Biochemist: A histidine of the kind that relays phosphate sits in this site on the HPt (histidine-containing phosphotransfer) domain-containing protein of Salinibacter ruber.

The target: MSSSGTESPDSRGRLPSSGHLSSSLKRIKDAPVVHTDALRQQASDLGTDALDAPIVRQLVSSFLESSREAVPAVIEAVENNEWDDAAKAAHRIKGGAGHVGAEALAEAGRAIEHGIEEERFDRVRRVAKVLPKTLSNAESKLRETVGSLPK

The starting minibinder: MSRRKMTEEEREELARRLREKIKKVGLFNDPEKFEFLKALMKAVYAEEGIEKAIEIAERLNREEGGEYADVVEAARELRREWRRRHR

Modelled complex:
Amino acid sequence: MSSSGTESPDSRGRLPSSGHLSSSLKRIKDAPVVHTDALRQQASDLGTDALDAPIVRQLVSSFLESSREAVPAVIEAVENNEWDDAAKAAHRIKGGAGHVGAEALAEAGRAIEHGIEEERFDRVRRVAKVLPKTLSNAESKLRETVGSLPK
Amino acid sequence: MSRRKMTEEEREELARRLREKIKKVGLFNDPEKFEFLKALMKAVYAEEGIEKAIEIAERLNREEGGEYADVVEAARELRREWRRRHR
């Protein structure tokens, strides 16, 4: 049984592998699919209050095109143990997703990048498995958000 | 003197052209490239800040060994279009 060792005050500093994997996947699951306040901030920076303005749709379109390249690149690099390539593509996902408020996807990119830096490759593989669905969810919500907003 | 903003159709066509050029550059890779992307989009859609967009593009192009020359030229084309309409 995987203990709740991360909740235990164990002074050894031991890192329970199951606890870290649960924490990363939990953060992705708990993050908003799209945090519209972040997207509104980008819209405001671009000179509009309307999330369906052409400039906002163009930003989202550019993000989706970038992510549709980067997600498969992460998965392929992870499958081939090409960690520098995986981190580079994950960095692109993290940055783009964060800018448009796709916070679950941004957290996934962060978890992969961070996991590679810490050499926690089993975590990286598990997070890579959820990337396609995480991107699909973000795309659906972004299309819904910038195409028609009642406010 | 009156300055006429681009119609939405004109903005979308220019944005389409620029999107094709910037697609290869990966402008989401780091914060400076994202700031350039935003500056360029703002110049196209709000017709503001084209000089800042050009400044960033020229810096990026120097730092990357000329890899972004087409992006610099696209930003300069936008400035020429803006100046023509602003006259």
């Amino acid at each position: 049984m995987s203990s709740s060792g991360t909740e235990s005050p164990d002074s050894r500093g031991r890192l329970p592998s199951s606890g870290h994997l649960s924490s990363s996947l939990k953060r992705i699951k708990d993050a908003p699919v799209v945090h519209t306040d972040a997207l509104r901030q980008q819209a405001s920076d671009l000179g509009t209050d309307a999330l369906d303005a052409p400039i906002v749709r163009q930003l989202v379109s550019s993000f989706l095109e970038s992510s549709r390249e980067a997600v498969p690149a992460v998965i392929e690099a992870v499958e081939n143990n090409e960690w520098d390539d995986a981190a580079k593509a994950a960095h692109r996902i993290k940055g783009g997703a964060g800018h448009v408020g796709a916070e679950a996807l941004a957290e996934a990119g962060r978890a992969i990048e961070h996991g590679i830096e810490e050499e926690r490759f089993d975590r990286v593989r598990r997070v890579a498995k959820v990337l396609p669905k995480t991107l699909s969810n973000a795309e659906s919500k972004l299309r819904e958000t910038v195409g028609s907003l009642p406010k | 003197m009156s300055r006429r903003k681009m119609t939405e159709e004109e903005r979308e066509e220019l944005a389409r052209r620029l999107r094709e050029k910037i697609k290869k550059v990966g402008l989401f890779n780091d914060p400076e490239k994202f700031e350039f992307l935003k500056a360029l989009m703002k110049a196209v859609y709000a017709e503001e800040g084209i000089e800042k967009a050009i400044e960033i593009a020229e810096r990026l192009n120097r730092e990357e060994g000329g890899e972004y020359a087409d992006v610099v030229e696209a930003a300069r084309e936008l400035r020429r279009e803006w100046r023509r309409r602003h006259r």

Structural biologist: All structures and binding outcomes here are computed, not measured. Every mutation is in the binder.

Biochemist: What about aspartate in place of Asn29 and leucine in place of Met41?

Structural biologist: Predicted binding is much stronger, and both are carried forward. Loop residue 29 keeps its backbone hydrogen bond to target His91. On helix 2, leucine covers target Ile55, Gln58 and Leu59 as methionine does, while binder Leu37 now reaches Leu59. Tighter hydrophobic packing may contribute, though neither mutation is isolated.

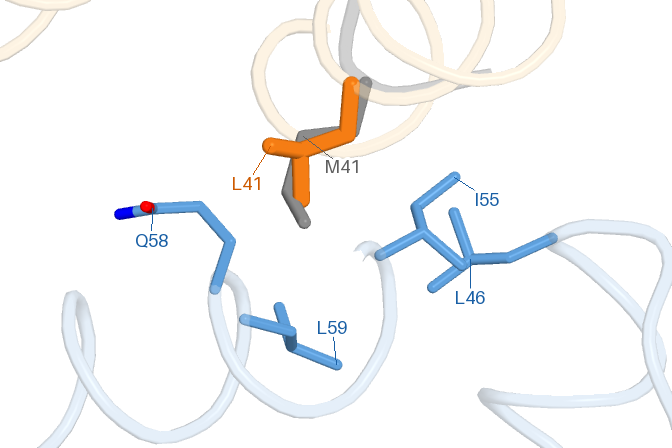
Leucine in place of Met41 near Ile55, Gln58 and Leu59, with the old side chain gray, the new orange and target residues blue. The close-ups each come from a single predicted structure, whose polar contacts are dashed; the text goes by what most predictions agree on, which may be fewer bonds.

Biochemist: Arginine in place of Glu20, tryptophan in place of Phe28?

Structural biologist: This candidate is inferior by the score. Position 20, on helix 1, makes no steady contact either way. The loop's Phe28 nestles against target Ser62, Phe63, Ser66 and Gly96. Tryptophan adds Leu59 and His99, but its bulk may fit less well.

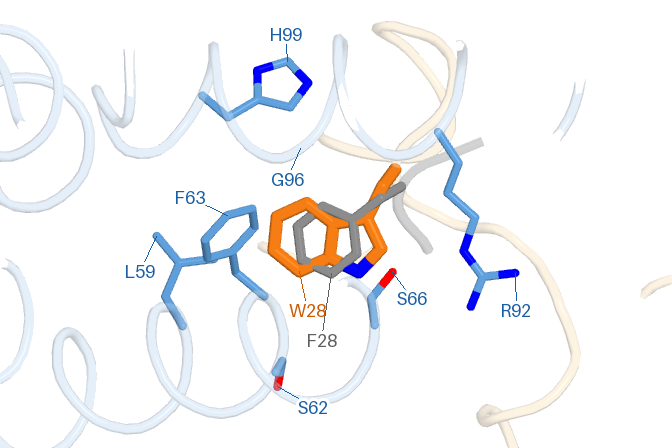
Tryptophan in place of Phe28, with Leu59, Phe63 and His99.

Biochemist: Leucine in place of Phe28, asparagine in place of Tyr45?

Structural biologist: They are expected to hurt badly. Leucine trades the ring's packing for a backbone hydrogen bond with target Gly96. On helix 2, asparagine loses tyrosine's contacts with target Pro54, Ile55 and Gln58. Both probably leave hydrophobic surface uncovered.

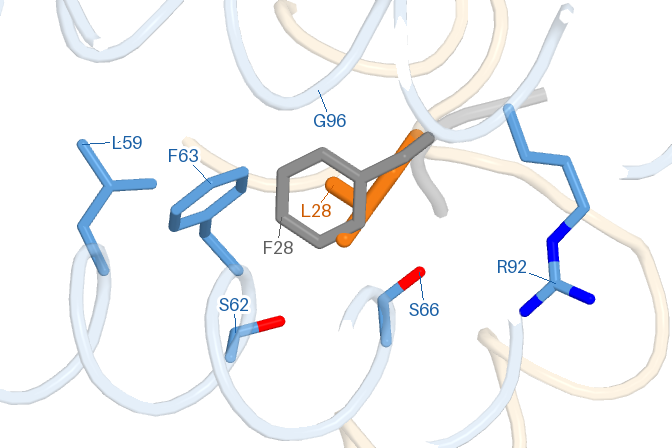
Leucine in place of Phe28, near Phe63 and Gly96.

Biochemist: Glutamate in place of Lys23, leucine in place of Trp82?

Structural biologist: Predicted binding is stronger, making this the best design so far. The contacts don't explain why. On helix 1, lysine's salt bridge to target Glu65 gives way to a like charge near Glu69, and position 82, on helix 4, has no steady target contact either way.

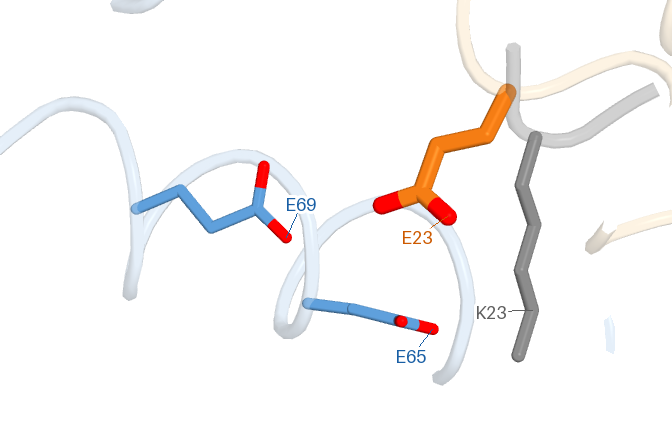
Glutamate in place of Lys23, beside Glu65 and Glu69.

Biochemist: Histidine in place of Glu8, leucine in place of Glu23?

Structural biologist: The pair is expected to hurt. Either residue at position 8, on helix 1, touches target Pro54. Leu23 removes the like-charge pairing and rests against target Glu65, so the contacts offer no clear cause.

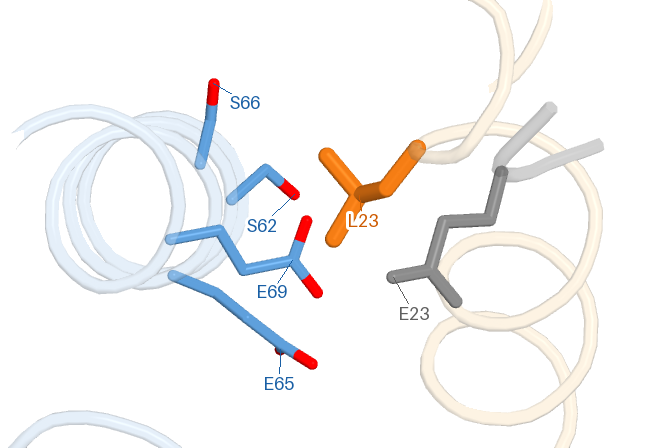
Leucine in place of Glu23, near Glu65 and Glu69.

Biochemist: Tryptophan in place of Phe28, glutamate in place of Asp29?

Structural biologist: Predicted binding is weaker. Tryptophan retains the ring's contacts, adding target Leu59 and a backbone hydrogen bond with Gly96. Glutamate leans on target His91 and Arg92 but loses the hydrogen bond to His91. Extra bulk may displace the loop.

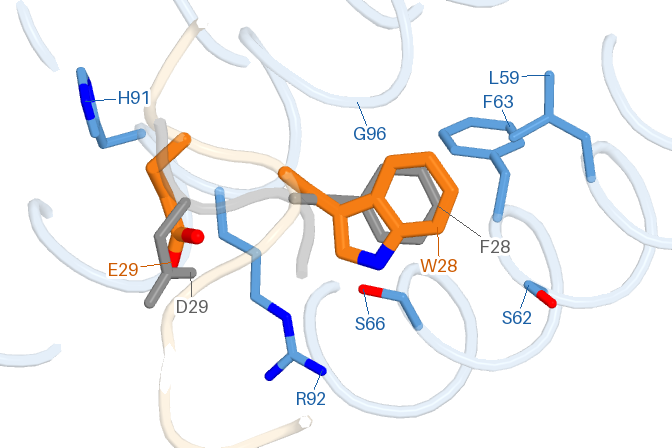
Tryptophan in place of Phe28 and glutamate in place of Asp29, with Phe63, His91 and Arg92.

Biochemist: Isoleucine in place of Leu37, valine in place of Lys38?

Structural biologist: By the score, this helix 2 pair is far inferior. Isoleucine only grazes target Leu59, where leucine packs. Valine still meets target Leu46 but cannot supply lysine's hydrogen bond to Gln42 or salt bridge with Asp45. Both newcomers also suit helices less well.

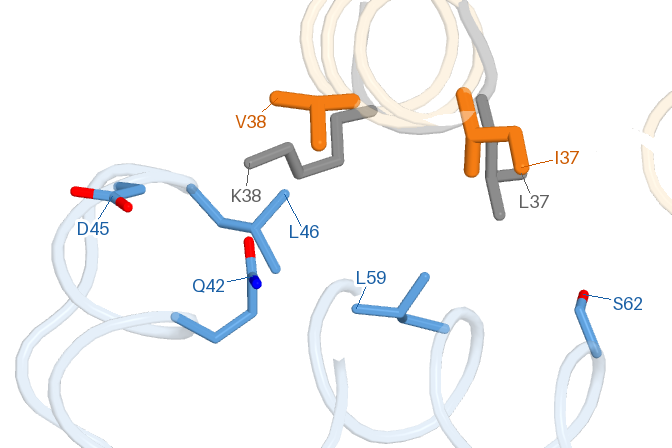
Isoleucine in place of Leu37 and valine in place of Lys38, with Gln42, Asp45 and Leu59.

Biochemist: Proline in place of both Phe28 and Glu32?

Structural biologist: Expect that to hurt greatly. Pro28 holds none of phenylalanine's contacts, while position 32, on helix 2, has no steady partner before or after. The missing ring is a likely cause, though prolines also constrain the backbone.

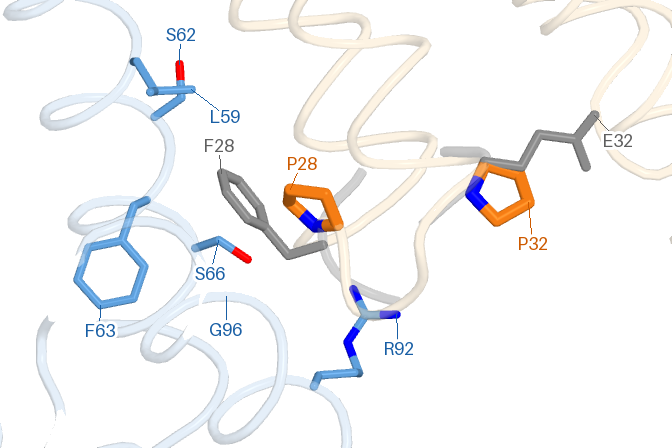
Proline in place of Phe28 and Glu32, with Ser62, Phe63 and Gly96.

Biochemist: Isoleucine in place of Phe28, valine in place of Leu41?

Structural biologist: Predicted binding is far weaker. Isoleucine's packing shrinks to target Phe63, alongside a new backbone hydrogen bond to His99. Valine keeps target Ile55 but loses Gln58 and Leu59. Hydrophobicity without reach seems insufficient.

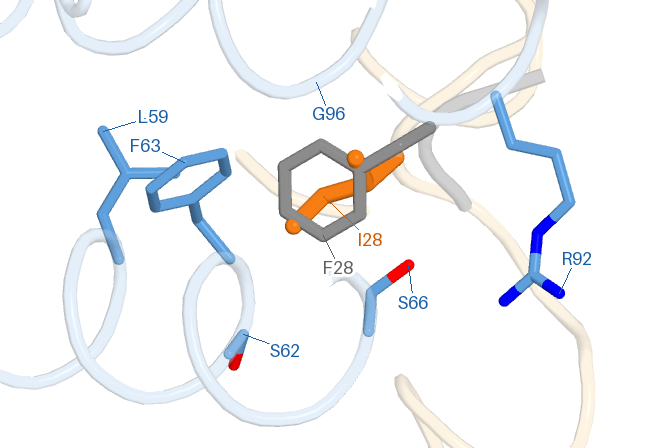
Isoleucine in place of Phe28, near Phe63 and Gly96.

Biochemist: Glutamate in place of Phe28, phenylalanine in place of Tyr45?

Structural biologist: The candidate is much inferior by the score. Glutamate abandons the ring's contacts and just brushes target Gly95 and His99, plausibly because burying a charge is costly. Phe45 packs like tyrosine but lacks the hydroxyl to hydrogen-bond with target Gln58.

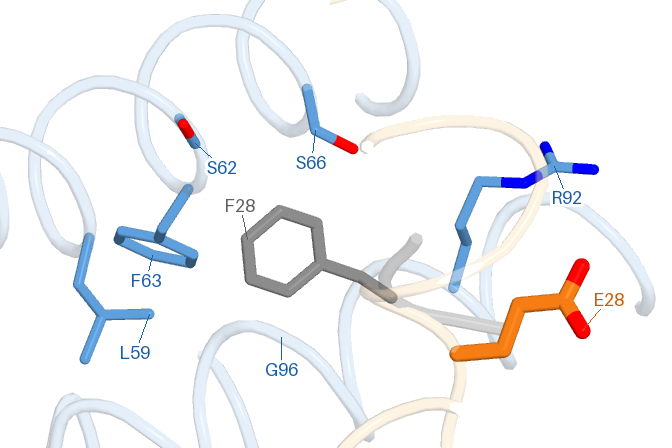
Glutamate in place of Phe28, with Ser62, Phe63 and Gly96.

Biochemist: Histidine in place of Arg19, threonine in place of Leu41?

Structural biologist: These are expected to hurt considerably. On helix 1, histidine exchanges arginine's salt bridge with target Glu65 for hydrogen bonds to Ser62 and Glu65. Threonine, like valine, reaches only target Ile55, again suggesting that position 41 needs length.

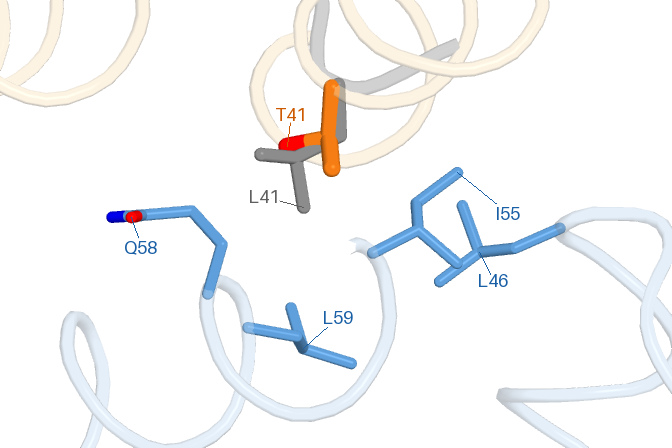
Threonine in place of Leu41, with Ile55, Gln58 and Leu59.

Biochemist: Glutamine in place of Phe28, asparagine in place of Lys38?

Structural biologist: Predicted binding is much weaker. No reliable bound arrangement emerges, so new contacts are unknown. Removing both the aromatic ring and the charge that pairs with target Asp45 may cost too much.

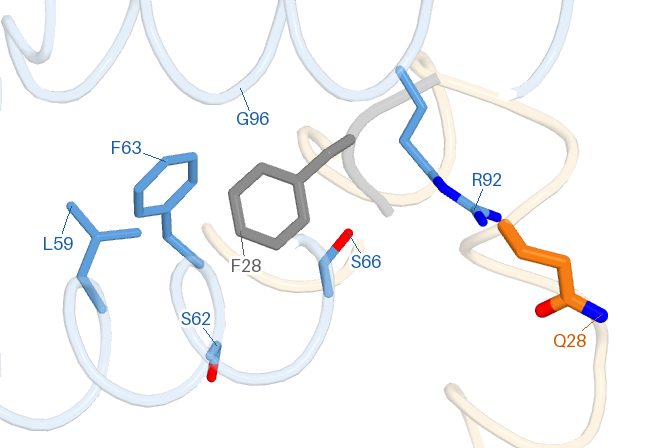
Glutamine in place of Phe28, overlaid on the earlier design's pose near Phe63 and Gly96.

Biochemist: Aspartate in place of Glu23, proline in place of Lys38?

Structural biologist: This is far inferior by the score, and the binder's placement is uncertain. Aspartate preserves the negative charge, whereas proline removes lysine's links to target Gln42 and Asp45 and may kink helix 2.

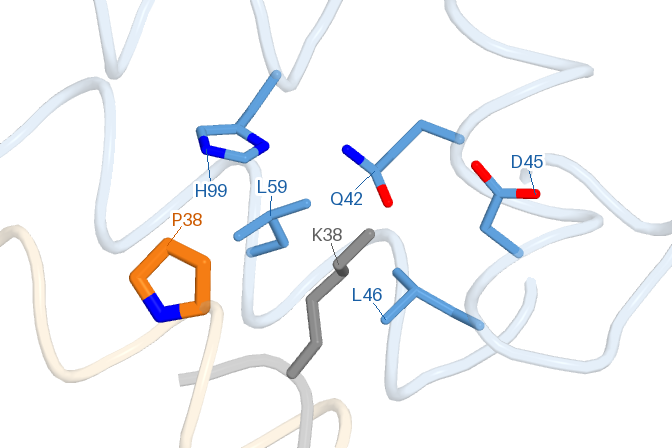
Proline in place of Lys38, with Gln42, Asp45 and Leu46.

Biochemist: Proline in place of Phe28, methionine in place of Leu41?

Structural biologist: Together they are expected to hurt severely. Proline loses the ring's packing, merely skimming target Gly95, Gly96 and His99. Methionine keeps leucine's partners, but binder Leu37 leaves target Leu59 and binder Tyr45 leaves Pro54, suggesting looser packing along helix 2.

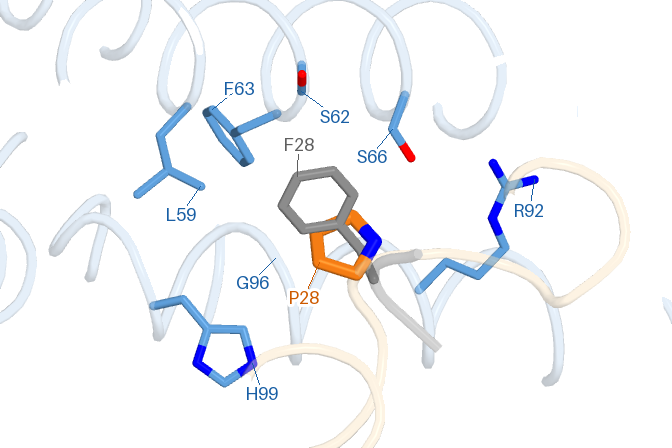
Proline in place of Phe28, with Phe63, Gly96 and His99.

Biochemist: Aspartate in place of Phe28, arginine in place of Asp29?

Structural biologist: Predicted binding is far weaker, with no trustworthy complex to inspect. Aspartate is a poor substitute for a ring against target Phe63, and arginine might be repelled by target Arg92.

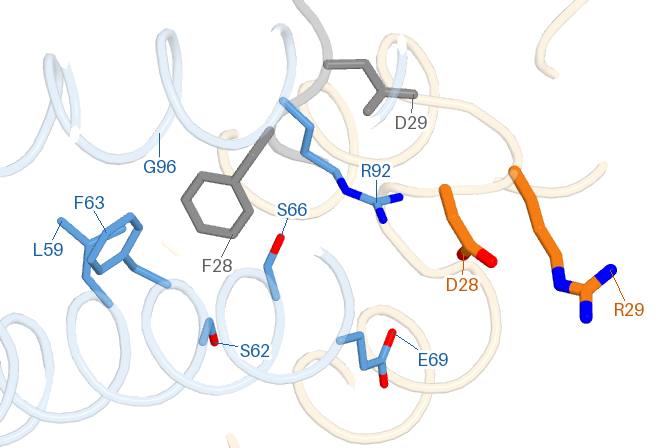
Aspartate in place of Phe28 and arginine in place of Asp29, overlaid on the earlier design's pose with Phe63 and Arg92.

Biochemist: Arginine in place of Glu23, methionine in place of Leu41?

Structural biologist: The score rates this far inferior. Arginine turns the like-charge pairing into salt bridges with target Glu65 and Glu69, and methionine retains leucine's contacts. Yet binder Leu37 again loses target Leu59, and binder Tyr45 loses its hydrogen bond to Gln58. Methionine may unsettle its neighbors.

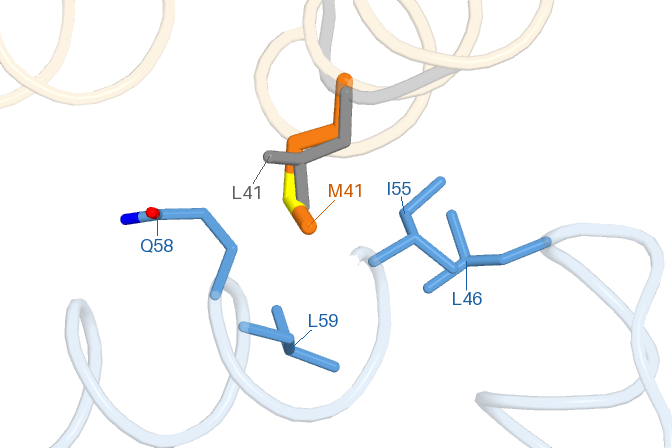
Methionine in place of Leu41, with Ile55, Gln58 and Leu59.

Biochemist: Which design is best overall?

Structural biologist: The one carrying Glu23, Asp29, Leu41 and Leu82. Its interface is confidently modelled, and predicted binding is much stronger than at the start.

Its sequence: MSRRKMTEEEREELARRLREKIEKVGLFDDPEKFEFLKALLKAVYAEEGIEKAIEIAERLNREEGGEYADVVEAARELRRELRRRHR

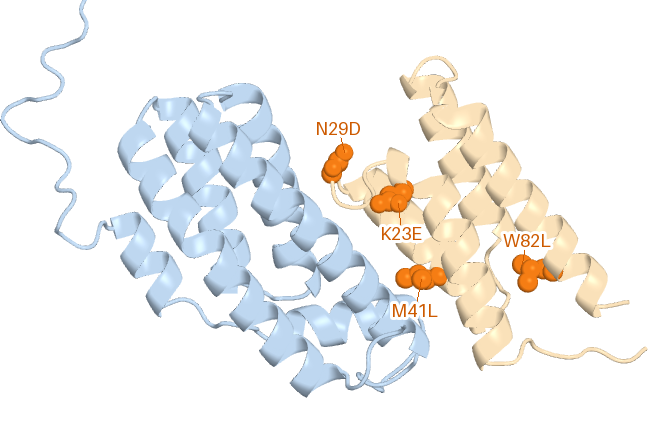
The final complex, target pale blue and binder pale orange, with side chains that differ from the start as orange spheres.

Biochemist: What does this target want from a binder?

Structural biologist: Mutations come in pairs, so individual preferences are inferences. The predictions favor phenylalanine at binder position 28, against target Ser62, Phe63, Ser66 and Gly96, followed by aspartate, whose backbone bonds to target His91. Along helix 2, they favor Phe34, Leu37 and Leu41 around target Leu59, with Tyr45 over target Pro54 and Ile55 and hydrogen-bonded to Gln58. Binder Lys38 and Arg19 supply positive charges for target Asp45 and Glu65.

The predictions argue against larger, aliphatic or polar replacements at 28, short side chains or methionine at 41, and losing the lysine at 38. They also caution against assuming that extra salt bridges help, since position 23 remains glutamate despite the target's nearby acids.